Researcher: The target is a HAD-IB family hydrolase from Eubacteriales.

Target sequence: MTLITKKIYVNSGTKNKDKIKDFYINQQQNDDVIISASPRFVLAPICKELGIDNLICSEVDVHSGKYNGKNCHGEEKVVRFRAIYKEDKVDKFYSDSRSDTPMALISAEPFIIKGNTIKPWN

Starting minibinder: GPNVFGSSGLQPDWYEIDVEFEPDEVLKSQEELDKLFEENYDDLEEFFRDILSMIADDPDAYDADNADMSMSMSKDGTEVYVRYTVHKKPQQ

The two are predicted to dock like this:
């Protein structure tokens, strides 16, 4: 018996949402940027909640799953950032994944997030 | 310059992925649904792991080996619904 995909719905949540909001709100700047390998349709709700207007992410058609361009991962994040921000430097960089080391290396103050803890990247 | 958030300070603790499928024949009973689920379980798991890999910034952060998957159908048996739920691995 064959199954034909008609619609895909993605939902998500976080246990410590208020702590993440407080952390972000206390240091928020108008030019803050989210850069992520996740597709835009996954990220849009959190961007709206946090008031973040600058989103760099993988461009994926939600119905077909096809990428428009490269997966915004690893070194591609640096390529995508520089295409938009040119010679601008990253002030503070936050990530919980060492795959983001390329972005950390171009940042003045990179930080690694582990659960509720934020530490210098190195 | 800007502050930049690259990964999962914003990755959720869990994803729930719901997919609506159309079967090639109308399902007439729970027994037929149960057989369909059993016959397609491995293919469905691979399908949902591929979706997880597309939607998560760091898919390896999620415990796909212990994900939950369930199947249901519409009242008239013309639609099949599969729900896949996966949680973030504990961080060290």
């Amino acid at each position: 018996m064959t199954l034909i995909t008609k619609k895909i719905y993605v939902n998500s949540g976080t246990k410590n949402k208020d702590k993440i909001k407080d952390f972000y709100i206390n240091q928020q700047q108008n030019d803050d940027v989210i850069i992520s390998a996740s597709p835009r349709f996954v990220l849009a709700p959190i961007c709206k909640e946090l008031g973040i207007d600058n989103l760099i992410c993988s461009e994926v058609d939600v119905h077909s799953g096809k990428y428009n361009g490269k997966n915004c991962h690893g070194e591609e994040k640096v390529v995508r950032f520089r295409a938009i921000y040119k010679e601008d430097k990253v002030d503070k960089f936050y990530s919980d994944s060492r795959s983001d080391t390329p972005m950390a290396l171009i940042s003045a103050e990179p930080f690694i997030i582990k659960g509720n803890t934020i530490k210098p990247w190195n | 310059g800007p502050n930049v958030f690259g990964s999962s300070g914003l990755q959720p603790d869990w994803y729930e992925i719901d997919v609506e499928f159309e079967p090639d024949e109308v399902l007439k009973s729970q027994e037929e649904l149960d057989k369909l689920f059993e016959e397609n379980y491995d293919d469905l798991e691979e399908f949902f792991r591929d979706i997880l890999s597309m939607i998560a910034d760091d898919p390896d952060a999620y415990d796909a080996d212990n994900a939950d998957m369930s199947m249901s159908m519409s009242k008239d048996g013309t639609e099949v619904y599969v729900r896949y739920t996966v949680h973030k691995k504990p961080q060290q």

Modeller: All structures and outcomes here are computed predictions, plausible but unconfirmed by measurement.

Researcher: The first variant has p.Gly1Asn, p.Asn3Lys and p.Asp13Tyr. Binder Gly1 hydrogen-bonds to target Asp91, Asn3 to target Val33 and Lys92, and Asp13 to target Gly13, Thr14 and Lys15. Do the substitutions improve predicted binding?

Modeller: No, they make it worse, so the starting design stays. Lys3 gains a salt bridge to target Asp32, but Tyr13 loses the bonds to target Thr14 and Lys15, and binder Pro2 its backbone bond to target Asp91. Those losses may outweigh the gain.

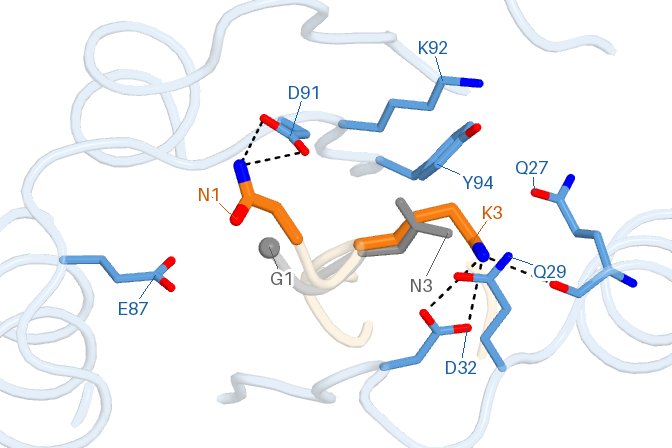
Substitutions p.Asn3Lys and p.Gly1Asn near target Asp32 and Asp91, with old side chains gray, new ones orange and target residues blue. Dashes in these pictures mark polar contacts in a single prediction; the description keeps to bonds found in a majority of the models.

Researcher: Binder Ser7 and Ser8 both hydrogen-bond to target Asp96. Tell me if p.Ser7Gly with p.Ser8Ala compromises binding.

Modeller: It doesn't; it strengthens predicted binding, and this becomes the best design so far. Both bonds go, but Gly7 pairs with the backbone of target Ile35. Glycine's flexibility may permit that, though neither substitution is tested alone.

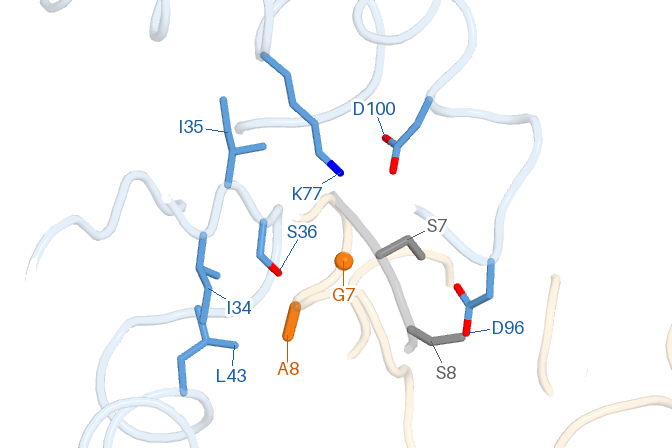
Substitutions p.Ser7Gly and p.Ser8Ala near target Ile35 and Asp96.

Researcher: Next come p.Phe5Gln, p.Leu10Gly and p.Phe21Thr. Phe5 lies against target Tyr24, Asp32 and Tyr94, Leu10 has no lasting contact, and Phe21 covers target Leu3, Ile4 and Thr5. Do they hurt binding?

Modeller: Yes, predicted binding suffers badly, and the variant is dropped. It cannot be placed reliably on the target. Replacing both phenylalanines with polar residues plausibly strips hydrophobic support from both contacting strands.

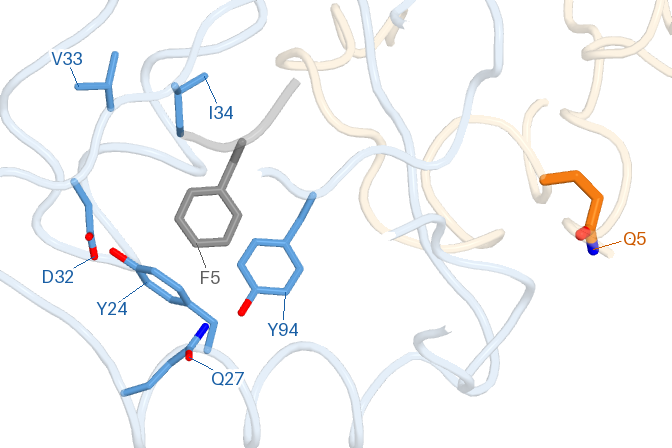
Substitution p.Phe5Gln, overlaid on the earlier pose, near target Tyr24 and Tyr94.

Researcher: I'm deciding whether to order p.Phe5Ile, p.Gly9Leu and p.Glu25Arg together. Phe5 sits as before, Gly9 grazes target Asp96 and Ile113, and Glu25 grazes target Met1. Is binding better or worse than in the best design so far?

Modeller: Better; predicted binding improves, and all three carry forward. Ile5 keeps its backbone bonds and its contact with target Tyr24. Leu9 reaches from its loop to target Ile20, Tyr94, Asp96 and Ile113, while Arg25 holds nothing steadily. Burying leucine against that largely hydrophobic patch is a likely contributor, but is not isolated.

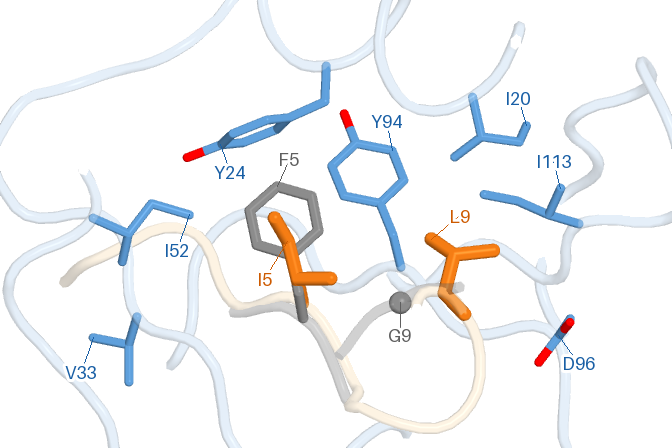
Substitutions p.Phe5Ile and p.Gly9Leu near target Ile20, Tyr24, Tyr94 and Ile113.

Researcher: On the binder's second strand, Trp14 spans target Asn11 to Gly13, and Phe21 target Leu3 to Thr5. Do p.Trp14Tyr and p.Phe21Tyr improve binding?

Modeller: No, they make modelled binding much worse. Tyr14 loses target Asn11, Tyr21 keeps the same neighbours, and the binder's helix loses contacts with the target's N-terminus. A smaller ring at 14 or a hydroxyl near target Leu3 could be responsible.

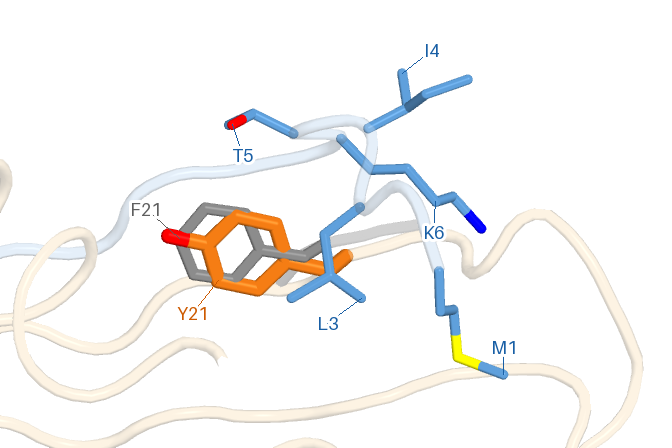
Substitution p.Phe21Tyr beside target Leu3, Ile4 and Thr5.

Researcher: Binder Met54 touches target Val60 and Gly65, while Asp57 hydrogen-bonds to target Ser36, Ala37 and Ser38 and forms a salt bridge with Lys77. Tell me if p.Met54Phe with p.Asp57Ile compromises binding.

Modeller: Yes, predicted binding is compromised. Phe54 meets target Phe41 instead, and Ile57 moves against target Val42 and Leu43. Isoleucine's side chain cannot sustain the aspartate's polar network, which probably matters.

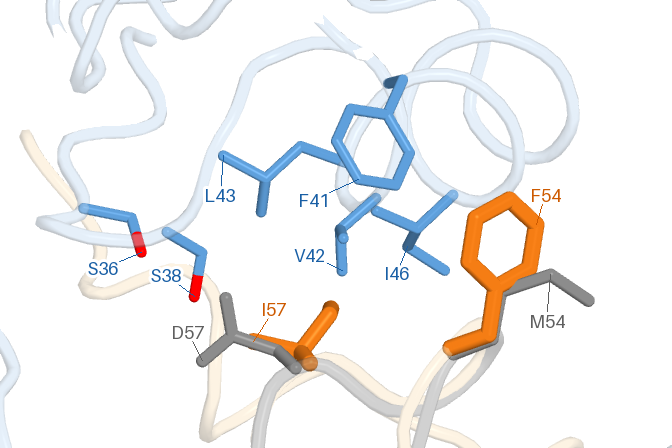
Substitutions p.Asp57Ile and p.Met54Phe near target Phe41, Val42 and Leu43, with the old binder overlaid on the new pose.

Researcher: Take p.Gly7Met, p.Asn40Lys and p.Asp43Glu. Gly7 pairs with target Ile35, and helix residues Asn40 and Asp43 bond to the backbones of target Thr2 and Met1, respectively. Do they hurt binding?

Modeller: Yes, they hurt computed binding. Met7 touches target Ser36 and Leu43 but loses the backbone pairing, Lys40 bonds to target Met1, and Glu43 disengages. The added bulk apparently fails to repay the lost hydrogen bonds.

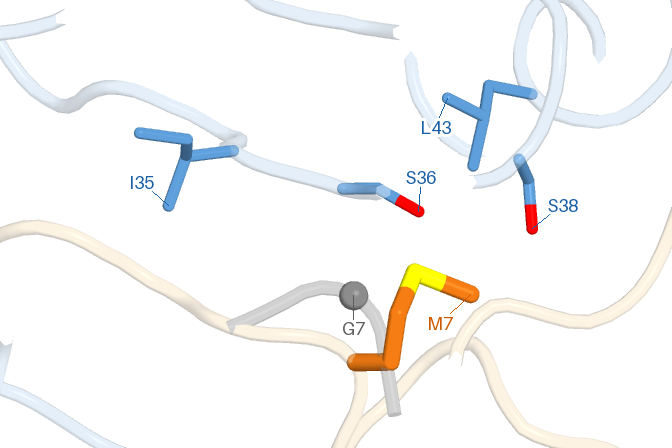
Substitution p.Gly7Met near target Ile35, Ser36 and Leu43.

Researcher: I might order p.Ala8Tyr with p.Glu22Pro. Ala8 skims target Ser95 to Ser97; Glu22 pairs with target Ile4's backbone and forms a salt bridge with Lys6. Is binding better or worse?

Modeller: Worse; predicted binding drops sharply. Tyr8 gains a hydrogen bond to target His73, but Pro22 loses the pairing and the salt bridge. Proline lacks a backbone NH, so it probably interrupts the sheet shared with the target.

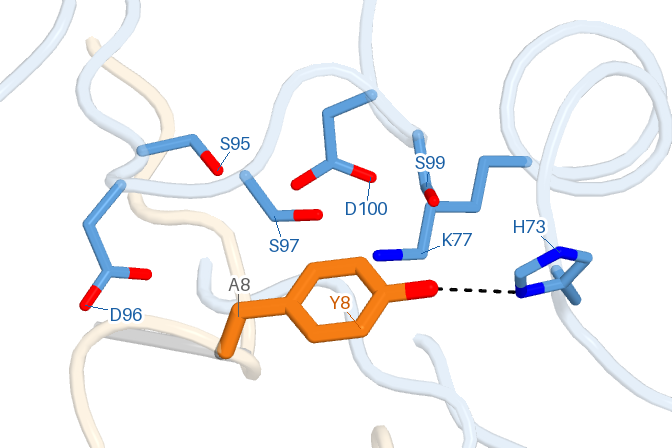
Substitution p.Ala8Tyr near target His73, Ser97 and Asp100.

Researcher: Binder Ala8 still skims that target loop, and Glu16 pairs with target Asn11's backbone. Do p.Ala8Gly and p.Glu16Asn improve binding?

Modeller: No, they make predicted binding worse. Asn16 keeps the pairing, Gly8 only brushes target Asp96, and binder Leu9 loses its backbone bond there. Consecutive glycines may loosen the loop, and asparagine suits strands less well.

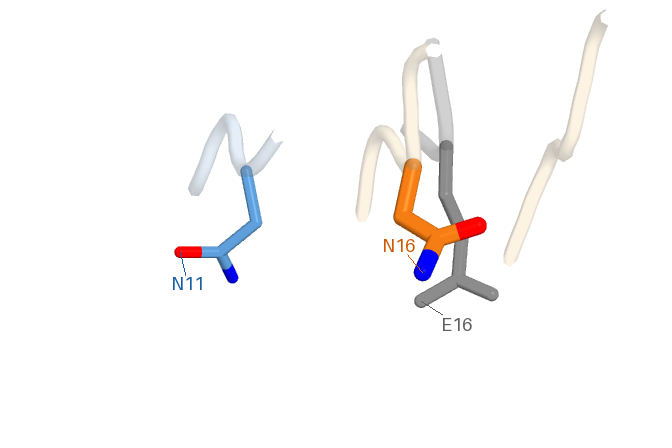
Substitution p.Glu16Asn opposite target Asn11.

Researcher: Binder Val19 and Ile51 both rest against target Ile8, while Asp24 grazes target Thr2. Tell me if p.Val19Arg, p.Asp24Gly and p.Ile51Val compromise binding.

Modeller: Yes, modelled binding is severely compromised. The pose shifts, no new residue grips the target, and binder Glu20 loses its backbone bond to target Lys6. Target Ile8 probably needs hydrophobic cover that the charged and shortened replacements fail to supply.

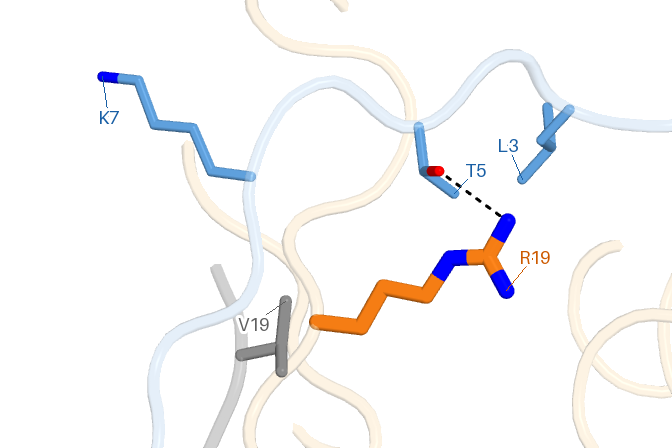
Substitution p.Val19Arg near target Thr5 and Lys7, with the old binder overlaid on the new pose.

Researcher: Consider p.Tyr15Leu, p.Pro23Tyr and p.Leu36Val. Tyr15 covers target Val10 and Ser12, Pro23 brushes target Thr2 and Leu3, and Leu36 also meets that Leu3. Do they hurt binding?

Modeller: Yes, they are predicted to hurt it. Tyr23 settles against target Thr2 and Leu3, but Leu15 hardly reaches its neighbours and Val36 loses contact. The shorter side chains probably leave gaps.

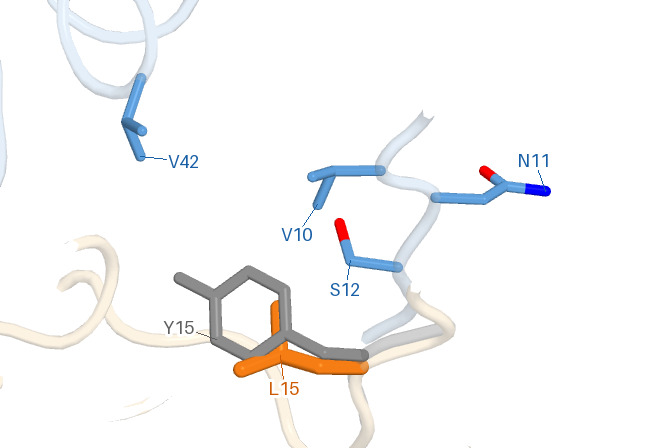
Substitution p.Tyr15Leu near target Val10 and Ser12.

Researcher: Another candidate to order has p.Tyr15Trp, p.Ala56Asp and p.Asp57Ser. Tyr15 sits as before, Ala56 grazes target Ala37 and Ser38, and Asp57 holds that loop and target Lys77. Does it bind better or worse?

Modeller: Much worse, by prediction. Trp15 keeps tyrosine's contacts and adds target Val42, but Asp56 finds no partner and Ser57 merely touches target Ala37. Losing the aspartate's hydrogen bonds and salt bridge is again a likely cost.

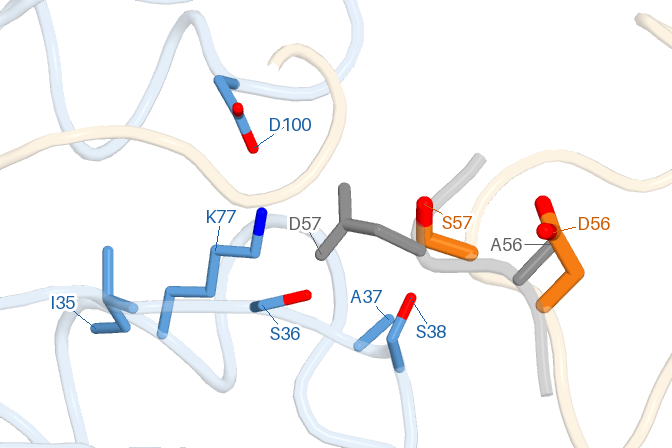
Substitutions p.Asp57Ser and p.Ala56Asp near target Ala37, Ser38 and Lys77.

Researcher: Binder Asp13 and Trp14 both pair with target Gly13's backbone, and Asp58 hydrogen-bonds to target Ser97. Do p.Asp13Tyr, p.Trp14Tyr and p.Asp58Ile improve binding?

Modeller: No, they make computed binding far worse. All three still touch the target, but those hydrogen bonds vanish, as does binder Lys88's salt bridge to target Asp96. This end of the paired strand may be fraying.

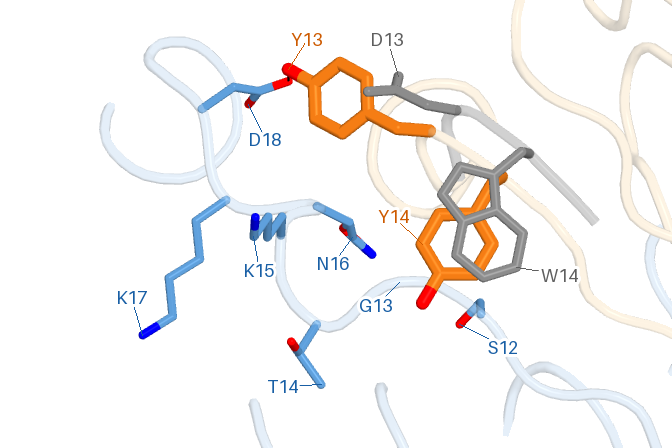
Substitutions p.Asp13Tyr and p.Trp14Tyr near target Gly13, Lys15 and Asn16.

Researcher: Binder Gly6, in the first strand, pairs with target Tyr94's backbone, and Ala8 skims target Ser95 to Ser97. Tell me if p.Gly6Ser with p.Ala8Ser compromises binding.

Modeller: It doesn't; it strengthens predicted binding, giving a new best design so far. Ser6 keeps the pairing and hydrogen-bonds to target Lys77 and Asp100, while Ser8 bonds to target Ser95 and Asp96. Small hydroxyl groups seem to fit this polar patch. Ser8's return also suggests that removing it was not what helped earlier.

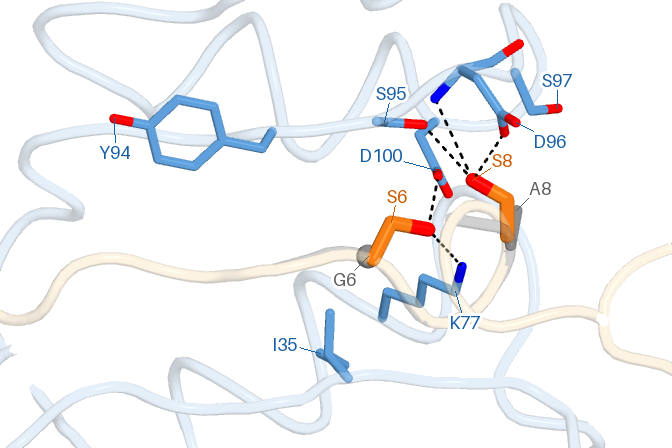
Substitutions p.Gly6Ser and p.Ala8Ser near target Lys77, Ser95, Asp96 and Asp100.

Researcher: Binder Pro2 nestles among target Asp31, Val33, Phe81 and Tyr85, and Asp13 bonds to the backbones of target Gly13 and Lys15. Do p.Pro2Tyr and p.Asp13Tyr hurt binding?

Modeller: Yes, predicted binding falls steeply. Tyr2 keeps proline's contacts and adds target Asp88 and Lys89, while Tyr13 loses the bond to target Lys15. Every Tyr13 variant so far loses that bond, but the contacts don't explain so large a fall.

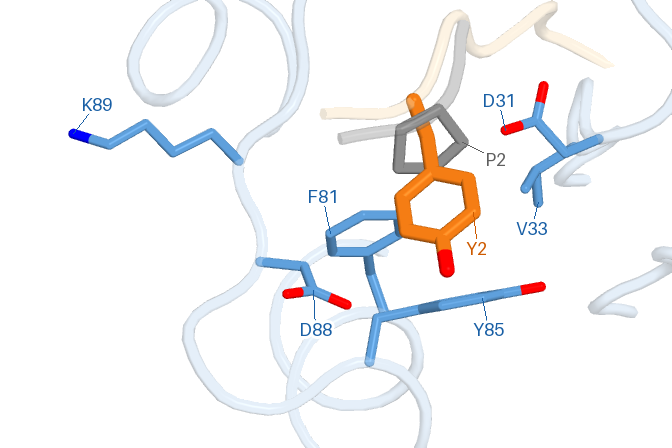
Substitution p.Pro2Tyr near target Val33, Phe81 and Tyr85.

Researcher: I'm weighing an order for p.Leu44Ser with p.Phe47Asn. In the binder's helix, Leu44 only grazes target Leu3, and Phe47 target Thr5 and Ile8. Is binding better or worse?

Modeller: Worse; expected binding drops greatly. Ser44 has no lasting contact, Asn47 brushes target Thr5, and binder Val19 loses target Ile8. The old hydrophobic residues may support the binder's own core and hold its strand in place.

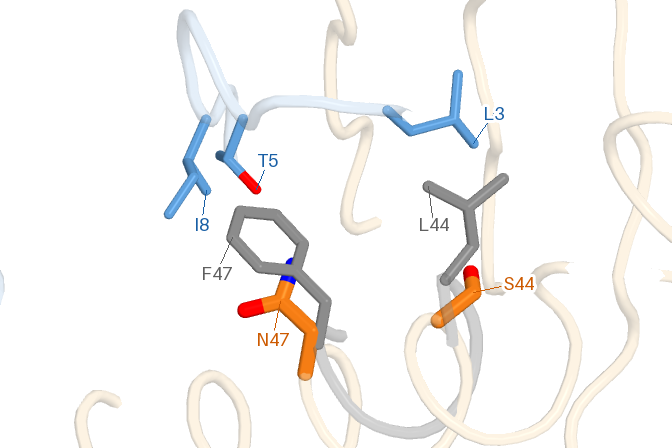
Substitutions p.Phe47Asn and p.Leu44Ser near target Leu3, Thr5 and Ile8.

Researcher: Binder Ile5 touches target Tyr24, and Ser6 bonds to target Lys77 and Asp100. Do the reversions p.Ile5Phe and p.Ser6Gly improve binding?

Modeller: No, they make modelled binding worse. Phe5 spreads further, reaching target Phe23, Ile34 and Tyr94 among others, but Gly6 loses the side-chain hydrogen bonds. Those bonds may be worth more than the broader contact.

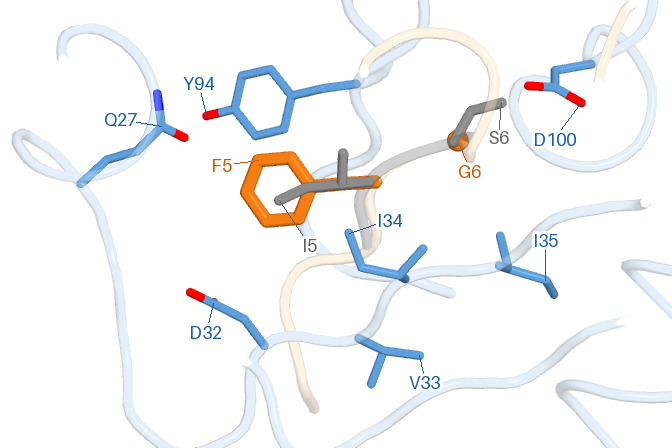
Substitutions p.Ile5Phe and p.Ser6Gly near target Ile34, Tyr94 and Asp100.

Researcher: Binder Gly7 pairs with target Ile35, Tyr15 covers target Val10 and Ser12, and Ser53 brushes target Tyr67. Tell me if p.Gly7Val, p.Tyr15Val and p.Ser53Gly compromise binding.

Modeller: Yes, predicted binding is heavily compromised. Val7 keeps the pairing and meets target Ile34, which binder Leu10 loses. Val15 scarcely reaches the target, and Gly53's contact stays faint. Crowding at 7 and lost cover at 15 could both contribute.

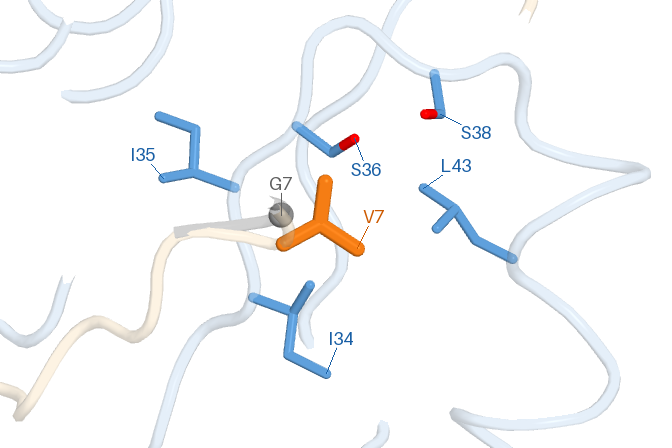
Substitution p.Gly7Val near target Ile34, Ile35 and Leu43.

Researcher: Take p.Ser8Asp, p.Tyr15Arg and p.Asp24Arg. Ser8 bonds to target Ser95 and Asp96, Tyr15 covers target Val10 and Ser12, and Asp24 pairs with target Thr2. Do they hurt binding?

Modeller: Yes, they hurt computed binding greatly. Asp8 loses serine's bonds, Arg15 makes only glancing contact, and Arg24 touches target Thr2 without pairing. Repulsion between Asp8 and target Asp96 may compound the loss of the aromatic ring.

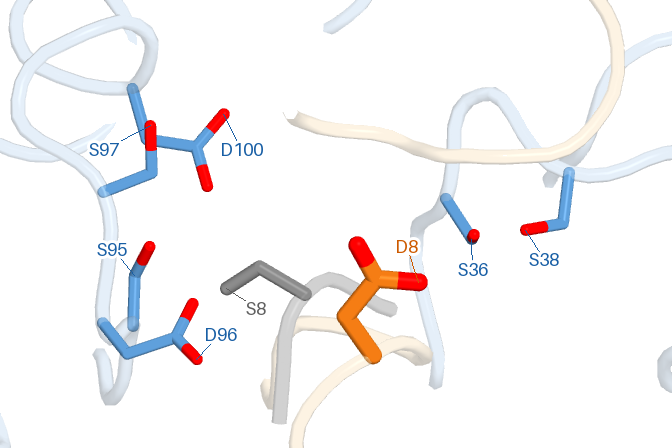
Substitution p.Ser8Asp near target Ser95, Asp96 and Asp100.

Researcher: Which design is best overall?

Modeller: The one carrying p.Phe5Ile, p.Gly6Ser, p.Ser7Gly, p.Gly9Leu and p.Glu25Arg, with Ser8 restored. It is predicted to bind far better than the start, with a confidently modelled interface.

Its sequence: GPNVISGSLLQPDWYEIDVEFEPDRVLKSQEELDKLFEENYDDLEEFFRDILSMIADDPDAYDADNADMSMSMSKDGTEVYVRYTVHKKPQQ

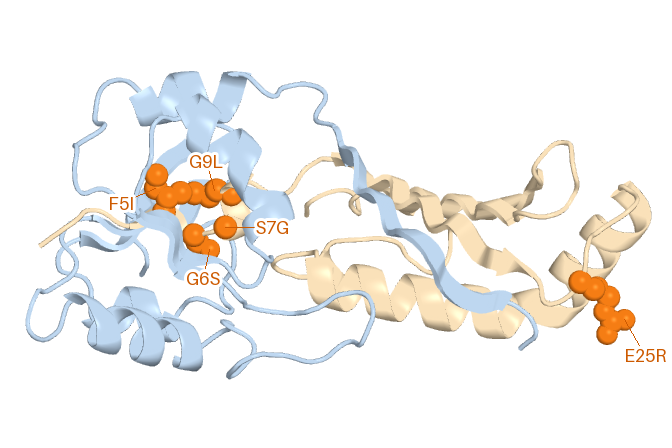
The final complex, with the target pale blue, the binder pale orange and side chains that differ from the start as orange spheres.

Researcher: What does this target want from a binder?

Modeller: The predictions favor backbone pairing along two binder strands, one between target Val33 to Ile35 and Lys92 to Tyr94, the other along target Ile4 to Gly13. Substitutions came in groups, so individual preferences are inferred.

Around the binder's first strand, they favor hydrophobic residues at 4, 5 and 9, glycine at 7, and serines at 6 and 8 facing target Lys77, Asp96 and Asp100. On the second, they favor Asp13 for hydrogen bonding, Trp14, Tyr15 and Phe21 for aromatic cover, and Val19 joining helix residue Ile51 over target Ile8. They also favor binder Asp57 beside target Lys77, and hydrophobic support at binder positions 44 and 47.

They disfavor bulk at binder position 7, an acid at 8, tyrosine at 13, shorter or charged residues at 15, charge at 19 and proline at 22. Extra contact seldom makes up for lost hydrogen bonds in these predictions.